The starting design is a 75-residue minibinder, mostly helical with an extended tail, set against the ribosome maturation factor RimM from Anaplasma. The structures and binding effects described here are model predictions, and experiments might show something different.

Target sequence: MNIDDTFILLGVIYAAHGVRGCVKIKTFTHDPSDIAAYGPLTDGSESLKVSVMSVIKNGCVIAKISGIDDRCSAEALKNKKLYVSSSCLPKLKNDEFYKDELIGLSVKLPDDTIFGIVTEVFNFGSGDIVEISTPQGKKEMFSFTSNIFPSIDMKTREMTIVPPEIVGVYK

Starting design: SFFFRLVRALLRFFRKQLKHVPKNELIRENIRGMIKTLEDIEEEGEEDKEKVLLIIETIAENPEIYRLVVRRPSQ

In silico complex, binder last:
């Protein structure tokens, strides 16, 4: 049953530990003791039940793997990569967007008049700023807020801009 | 050396990612784990080519995991 081919690398078994089937795992989690806390670990083909026994230096752990009960079996696991499926990740929230998918979006006014194309997204410390190139080649910048960009359709690759009112631009 | 230039480039990549990850405990912890691993390699000064290659491989094979995320707040 293939739900998702995308996997997050959380560790690698690098050695056997002792004679009763424990292993040493280099983890890629900030807290090494949590390597099994994020979902079922897999080697890409089958699930592995991993129990952390102790934390050792350099982000490594000693762990017990169900069904691995002697040193010979543990040694056969050397270099085995441990993953969790990306299907265990929650999806992006409605207010979150991938930056690389915003680049190149068509930007229109509410009346469908072409406003421009997104060329870049910046963050100078107080939120994300969208840079838009107009058909005349002028670059304009707007705060990435729902007030200014109320509608974003990633399927059609379009978004609507409601530019803020600018006092003093007209005579 | 080229190896440690590569380690520093990977550190810059993951540190940037950490600022722009989804609100997700797993991916944040994984990115922090990658940073710690690369910092340990840099501190020890030994060329652990196998770990660095593994990190590069996982980025290359799973580009959607480490994408930058931007937010559109209500104001």

The binder's second and third helices lie on a largely hydrophobic face formed by the target's Ile8, Leu9, Leu10, Phe28 and Tyr38. Its tail runs as a short strand along target residues Asp95 to Lys99, then continues toward the target loop holding Phe144 and Ser146. Each mutant is made from, and compared with, the best design so far, called the reference.

The first mutant combines Leu26Ile and Ile65Leu, and the predicted verdict is a loss. Binder Leu26, in the second helix, nestles among the target's Ile8, Leu10, Tyr38, Val84 and Leu89, while binder Ile65, in the loop before the strand, rests on target Thr6 and Ile8. Both changes only move a branch in the side chain, yet the mutant cannot be placed reliably on the target. Shape may matter here, but either change could be responsible.

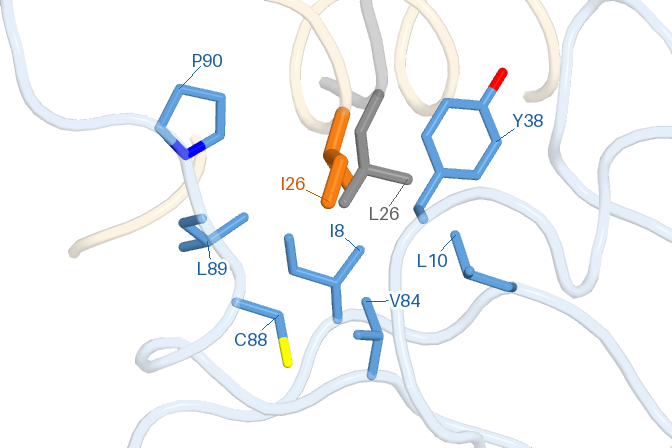
Leu26Ile beside target Ile8, Leu10, Tyr38, Val84 and Leu89, with the old side chain in gray, the new one in orange and target residues in blue. Only one of the repeated predictions is pictured each time, with dashes for its possible hydrogen bonds; only those that persist from model to model count as bonds in the text.

For Leu54Glu, the computed binding is far weaker than the reference's. Leu54, in the binder's third helix, lies against the target's Leu9, Val12, Phe28 and Lys81. The mutant has no dependable bound structure. A nearby lysine might seem to invite glutamate, but the other neighbors are hydrophobic, and burying a charge among them is probably costly.

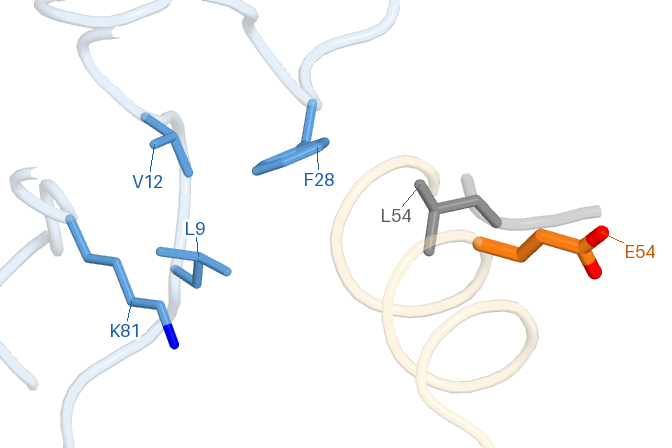
Leu54Glu with target Leu9, Val12, Phe28 and Lys81.

Predicted binding by the Asn30Tyr mutant trails that of the reference. From the binder's second helix, Asn30 sits against target Ile8 and Leu10 and hydrogen-bonds to the backbone of target Leu9 and Phe28. The tyrosine's contacts are uncertain, but its ring is likely too bulky to substitute for a small amide so close to the main chain.

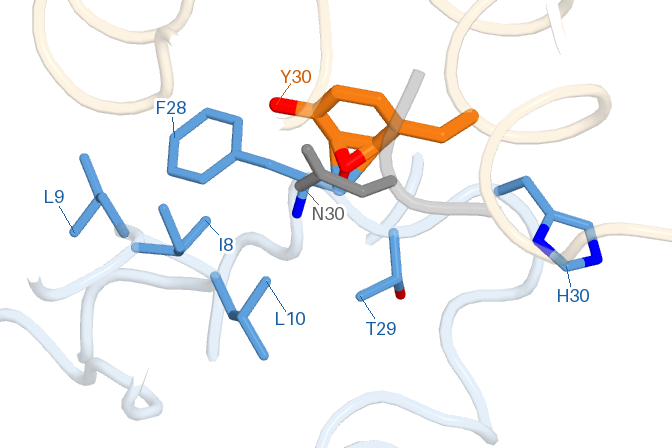
Asn30Tyr with target Ile8, Leu9, Leu10 and Phe28.

With Glu29Ala and Arg67Ile together, the binder is expected to lose affinity. Its Glu29, in the second helix, touches target His30 and Tyr38 and shares a backbone hydrogen bond with His30. Its Arg67, just before the strand, leans on target Tyr98 and forms salt bridges with Asp100 and Glu101. No trustworthy complex emerges. Alanine offers less packing surface and isoleucine cannot form salt bridges, but their effects cannot be separated.

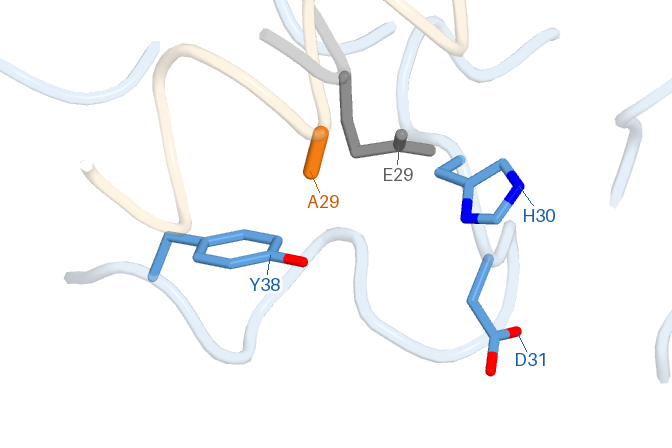
Glu29Ala with target His30, Asp31 and Tyr38.

Asn30Arg draws a predicted verdict of a large loss. Where asparagine reaches the backbone of target Leu9 and Phe28, arginine brings a much longer, charged side chain, and the binder's placement becomes uncertain. Arginine can donate hydrogen bonds, but probably not at the right distance, and target Ile8 and Leu10 offer nothing to balance its charge.

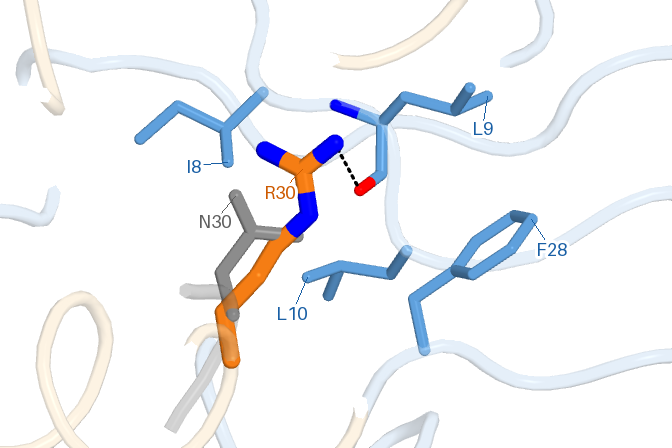
Asn30Arg with target Ile8, Leu9, Leu10 and Phe28.

For Met34Ile, the computed binding is weakened. Met34 extends from the binder's second helix onto the ring of target Phe28, and the mutant lacks a convincing bound arrangement. Isoleucine is also hydrophobic, but it is shorter and branches next to the backbone, so it may reach the ring poorly or crowd the helix.

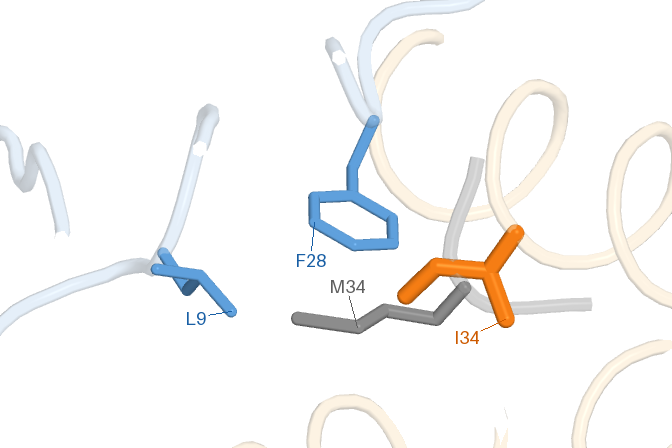
Met34Ile with target Leu9 and Phe28.

Predicted binding by the Arg72Leu mutant surpasses that of the reference. Just past the binder's strand, Arg72 contacts the target's Phe97, Phe144, Thr145, Ser146, Phe149 and Ile152. Leucine keeps all of these except Phe149, whose backbone the arginine also hydrogen-bonds, and it preserves the main-chain bond to target Asp95. This mostly hydrophobic pocket plausibly prefers an uncharged occupant. The gain comes even though the binder's helices lose some packing on target Leu9, Val12 and His30. Arg72Leu is carried into the new reference.

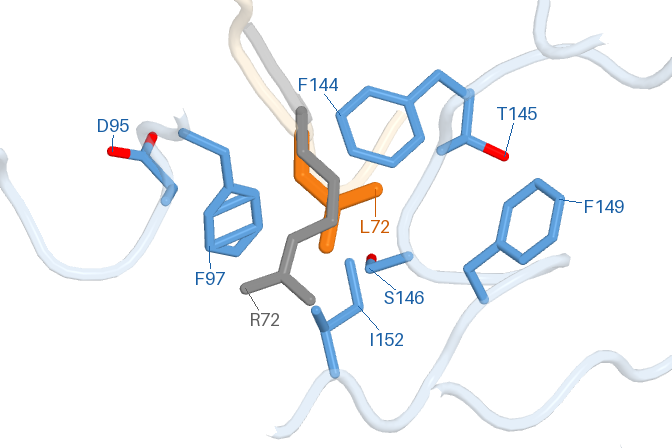
Arg72Leu with target Asp95, Phe97, Phe144, Phe149 and Ile152.

After Pro73Arg, the binder is expected to show a large drop in affinity. Its Pro73 rests on target Thr145 and makes a backbone hydrogen bond with Ser146. The mutant's binding mode is unresolved. Proline restricts the backbone and may hold this end of the tail in position, which a flexible arginine would do less well.

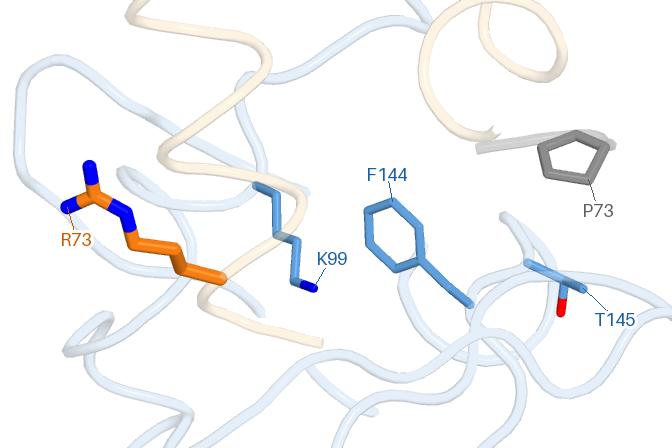
Pro73Arg, laid onto the earlier design's pose, with target Lys99, Phe144 and Thr145.

The predicted verdict on Val69Ile is a loss. In the binder's strand, both side chains touch the target's Leu92, Glu96 and Tyr98. The mutant even adds a salt bridge from binder Glu57 to target Lys81 and returns binder Thr58 to target Leu9. These contacts do not explain the result, although the extra carbon may fit awkwardly.

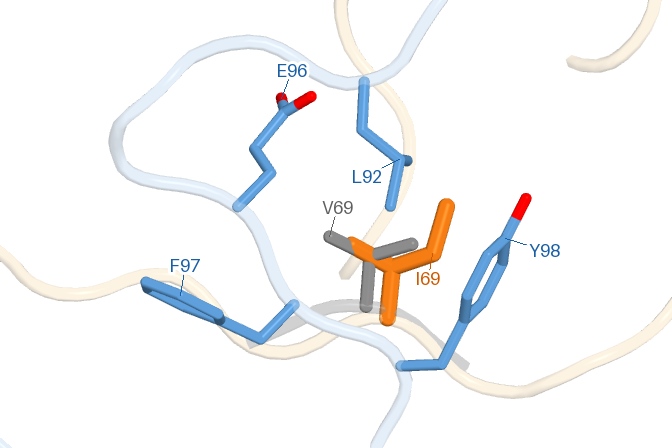
Val69Ile with target Leu92, Glu96, Phe97 and Tyr98.

For Lys51Ile, the computed binding improves. In the binder's third helix, Lys51 lies against target Lys26, whereas isoleucine settles on target Phe28. Binder Leu54 and Thr58 also regain their contacts with target Val12 and Leu9, respectively. The likely benefit is that a pairing of two positive side chains gives way to hydrophobic packing. The reference now carries Lys51Ile as well as Arg72Leu.

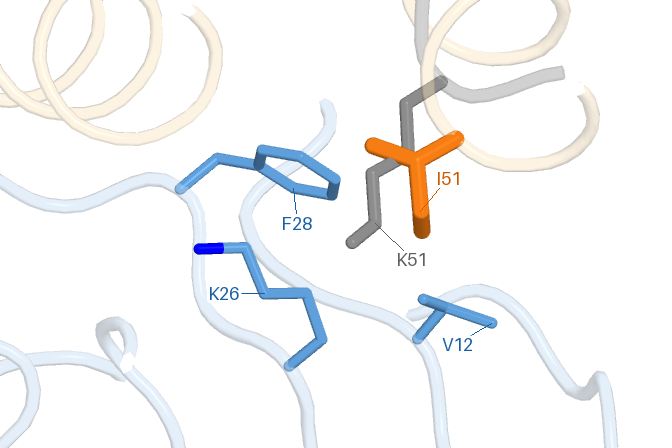
Lys51Ile with target Val12, Lys26 and Phe28.

Predicted binding by the Arg67Phe mutant falls far behind that of the reference. The salt bridges to target Asp100 and Glu101 disappear, and the ring only grazes target Tyr98. Elsewhere, binder Val70 gains target Leu102, while binder Thr58 and Asn62 lose packing on target Leu9 and Thr6. This acidic patch appears to need a positive partner, which would also fit the earlier double mutant containing Arg67Ile.

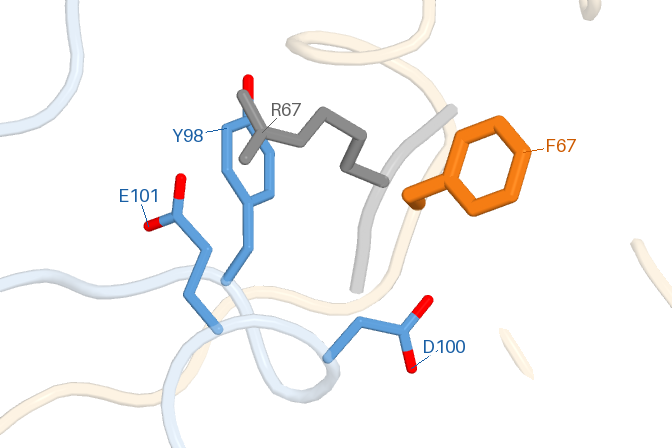
Arg67Phe with target Tyr98, Asp100 and Glu101.

After Glu25Pro, the binder is expected to match the reference in affinity. Glu25, near the start of its second helix, lies against target Tyr38, which proline hardly reaches. That contact seems dispensable, and proline is often tolerated in a helix's first turn. The reference keeps its glutamate.

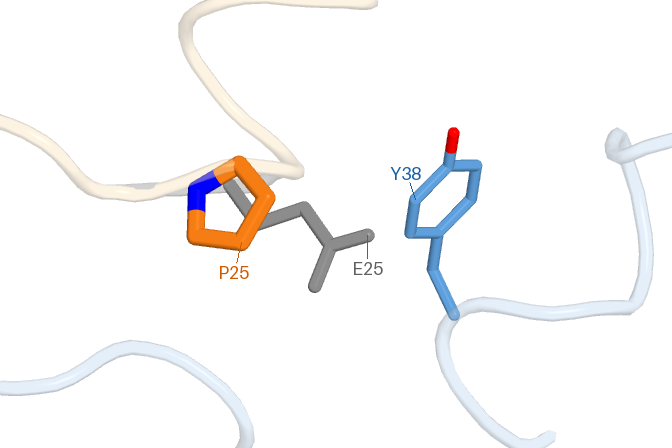
Glu25Pro with target Tyr38.

The verdict on Asn30Asp is a large predicted loss, and the mutant has no reliable position on the target. Aspartate is almost the same shape as asparagine, but it is negative and lacks the amide's hydrogen-bond donor. Size alone therefore seems insufficient: the backbone of target Leu9 and Phe28 probably needs a neutral group that can both donate and accept.

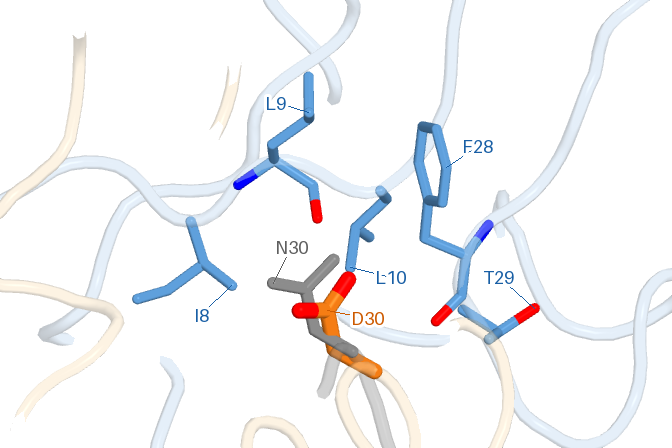
Asn30Asp with target Ile8, Leu9, Leu10 and Phe28.

For Leu68Lys, the computed binding is essentially unchanged. Leu68, at the entrance to the binder's strand, both packs against target Lys99 and pairs with its backbone. Lysine gives up the packing but keeps the hydrogen bond, and binder Asn62 loses contact with target Thr6. The main chain seems to do the useful work here. The change is not kept.

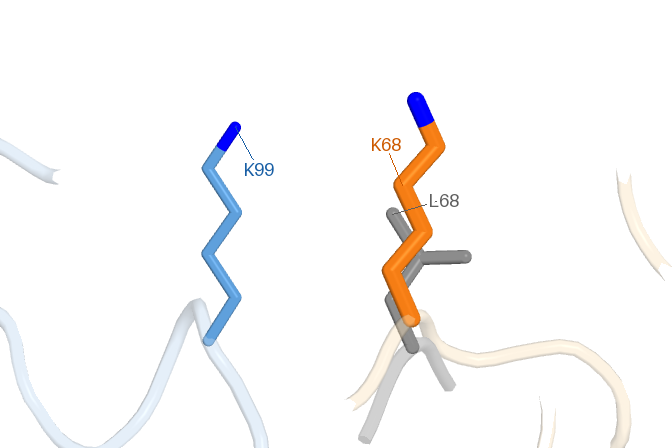
Leu68Lys with target Lys99.

Predicted binding by the mutant combining Met34Phe and Leu54Ile exceeds that of the reference. Binder Phe34 meets target Phe28 as methionine did, now ring against ring. Binder Ile54 holds on to target Val12 and Phe28 but leaves Leu9 and Lys81. Binder Ile55 also loses target Phe28, and binder Asn62 and Glu64 lose target Thr6. A better fit around Phe28 may outweigh these losses, though neither change is tested alone, so neither can take the credit. Both join the reference.

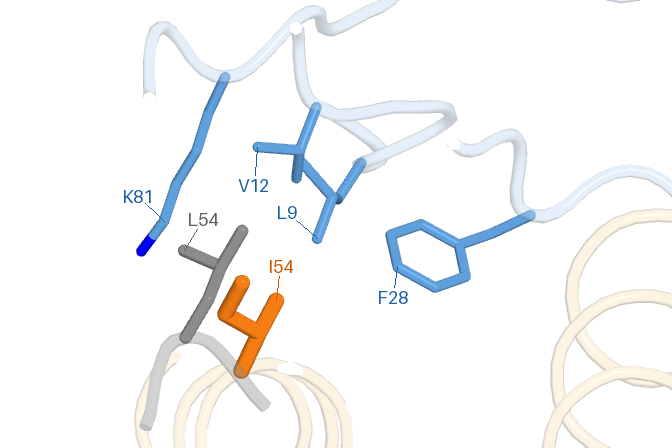
Leu54Ile with target Leu9, Val12, Phe28 and Lys81.

After Asn30Val, the binder is expected to lose affinity. Valine still touches target Ile8, but loses Leu10 and both hydrogen bonds to the target backbone. Binder Leu26 also leaves target Leu10 and binder Arg32 loses its hydrogen bond to target His30, while binder Ile55 returns to target Phe28. As with tyrosine, arginine and aspartate, the likely problem is that the replacement cannot reproduce the amide's bonding geometry.

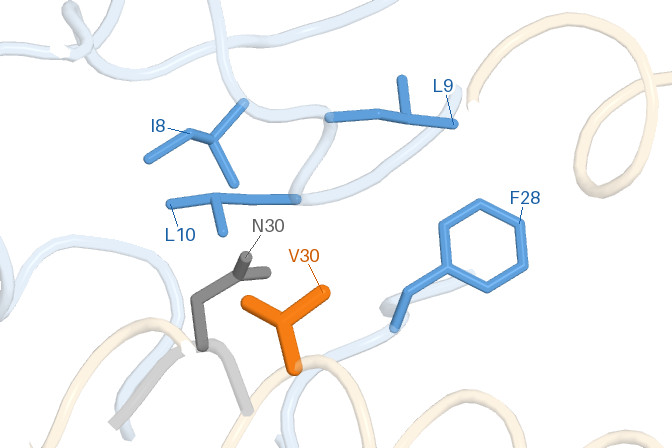
Asn30Val with target Ile8, Leu9, Leu10 and Phe28.

The predicted verdict on Leu68Ile is neutral. Isoleucine retains both the packing on target Lys99 and the backbone hydrogen bond to it. Together with the lysine mutant, this suggests considerable freedom in the side chain at this position. Leucine stays in the reference.

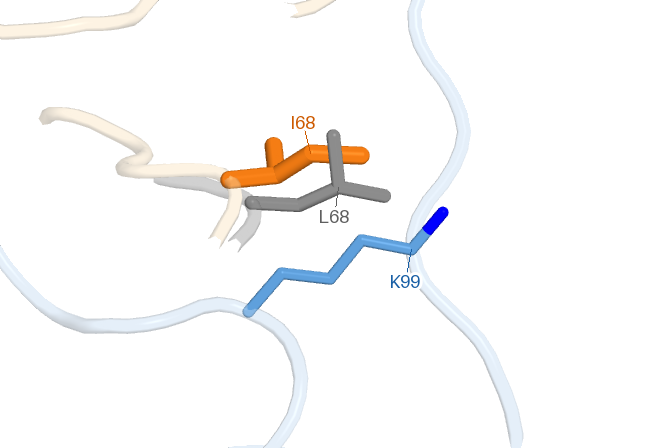
Leu68Ile with target Lys99.

For Tyr66Phe, the computed binding is weakened. Tyr66, in the loop before the binder's strand, only brushes target Ile8, and phenylalanine makes no consistent target contact. Binder Lys23 gains contacts with target Glu96, and binder Leu26 with target Leu89. Meanwhile, binder Arg32 loses its hydrogen bond to target His30, and binder Arg67 and Val69 lose packing on target Glu101 and Leu92. The hydroxyl may help organize the binder's loop, but the direct contacts leave the cause unclear.

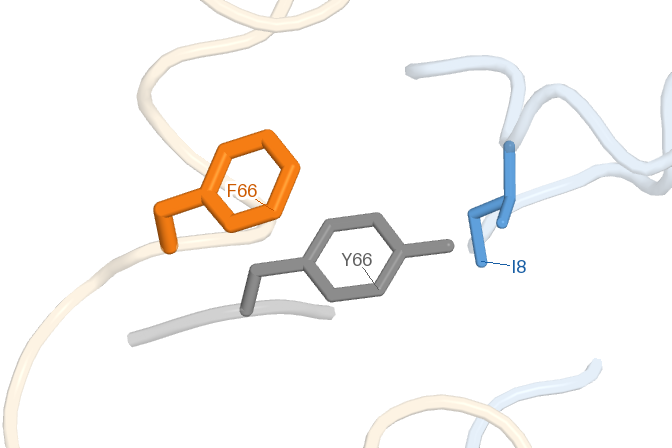
Tyr66Phe with target Ile8.

The best design overall carries Met34Phe, Lys51Ile, Leu54Ile and Arg72Leu. It is predicted to bind far better than the starting design, and its interface is modelled with confidence.

Final design: SFFFRLVRALLRFFRKQLKHVPKNELIRENIRGFIKTLEDIEEEGEEDKEIVLIIIETIAENPEIYRLVVRLPSQ

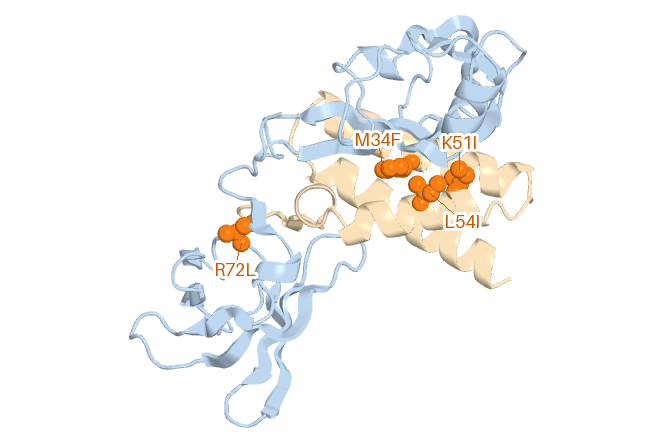
The whole final complex, with the target in pale blue, the binder in pale orange and the side chains that differ from the start as orange spheres.

On the helical side, the predictions favor hydrophobic packing around the target's Phe28, supplied by isoleucine at binder position 51 and by the pair of phenylalanine at 34 and isoleucine at 54. They disfavor a negative charge at 54 and the shorter, branched isoleucine at 34. Binder Leu26 covers the neighboring patch of target Ile8, Leu10, Tyr38 and Val84, though it is never varied alone. Binder position 30 calls for asparagine, whose small neutral amide bonds to the target backbone; the bulky, charged and nonpolar replacements all fare worse.

Along the tail, the predictions favor preserving backbone pairing with target Asp95, Phe97, Lys99 and Ser146. They prefer a positive arginine at binder position 67 facing target Asp100 and Glu101, leucine at 72 in the pocket lined by target Phe97, Phe144 and Ile152, and proline at 73. Binder positions 25 and 68 tolerate the changes tried, but even conservative swaps at Tyr66 and Val69 are predicted to cost affinity.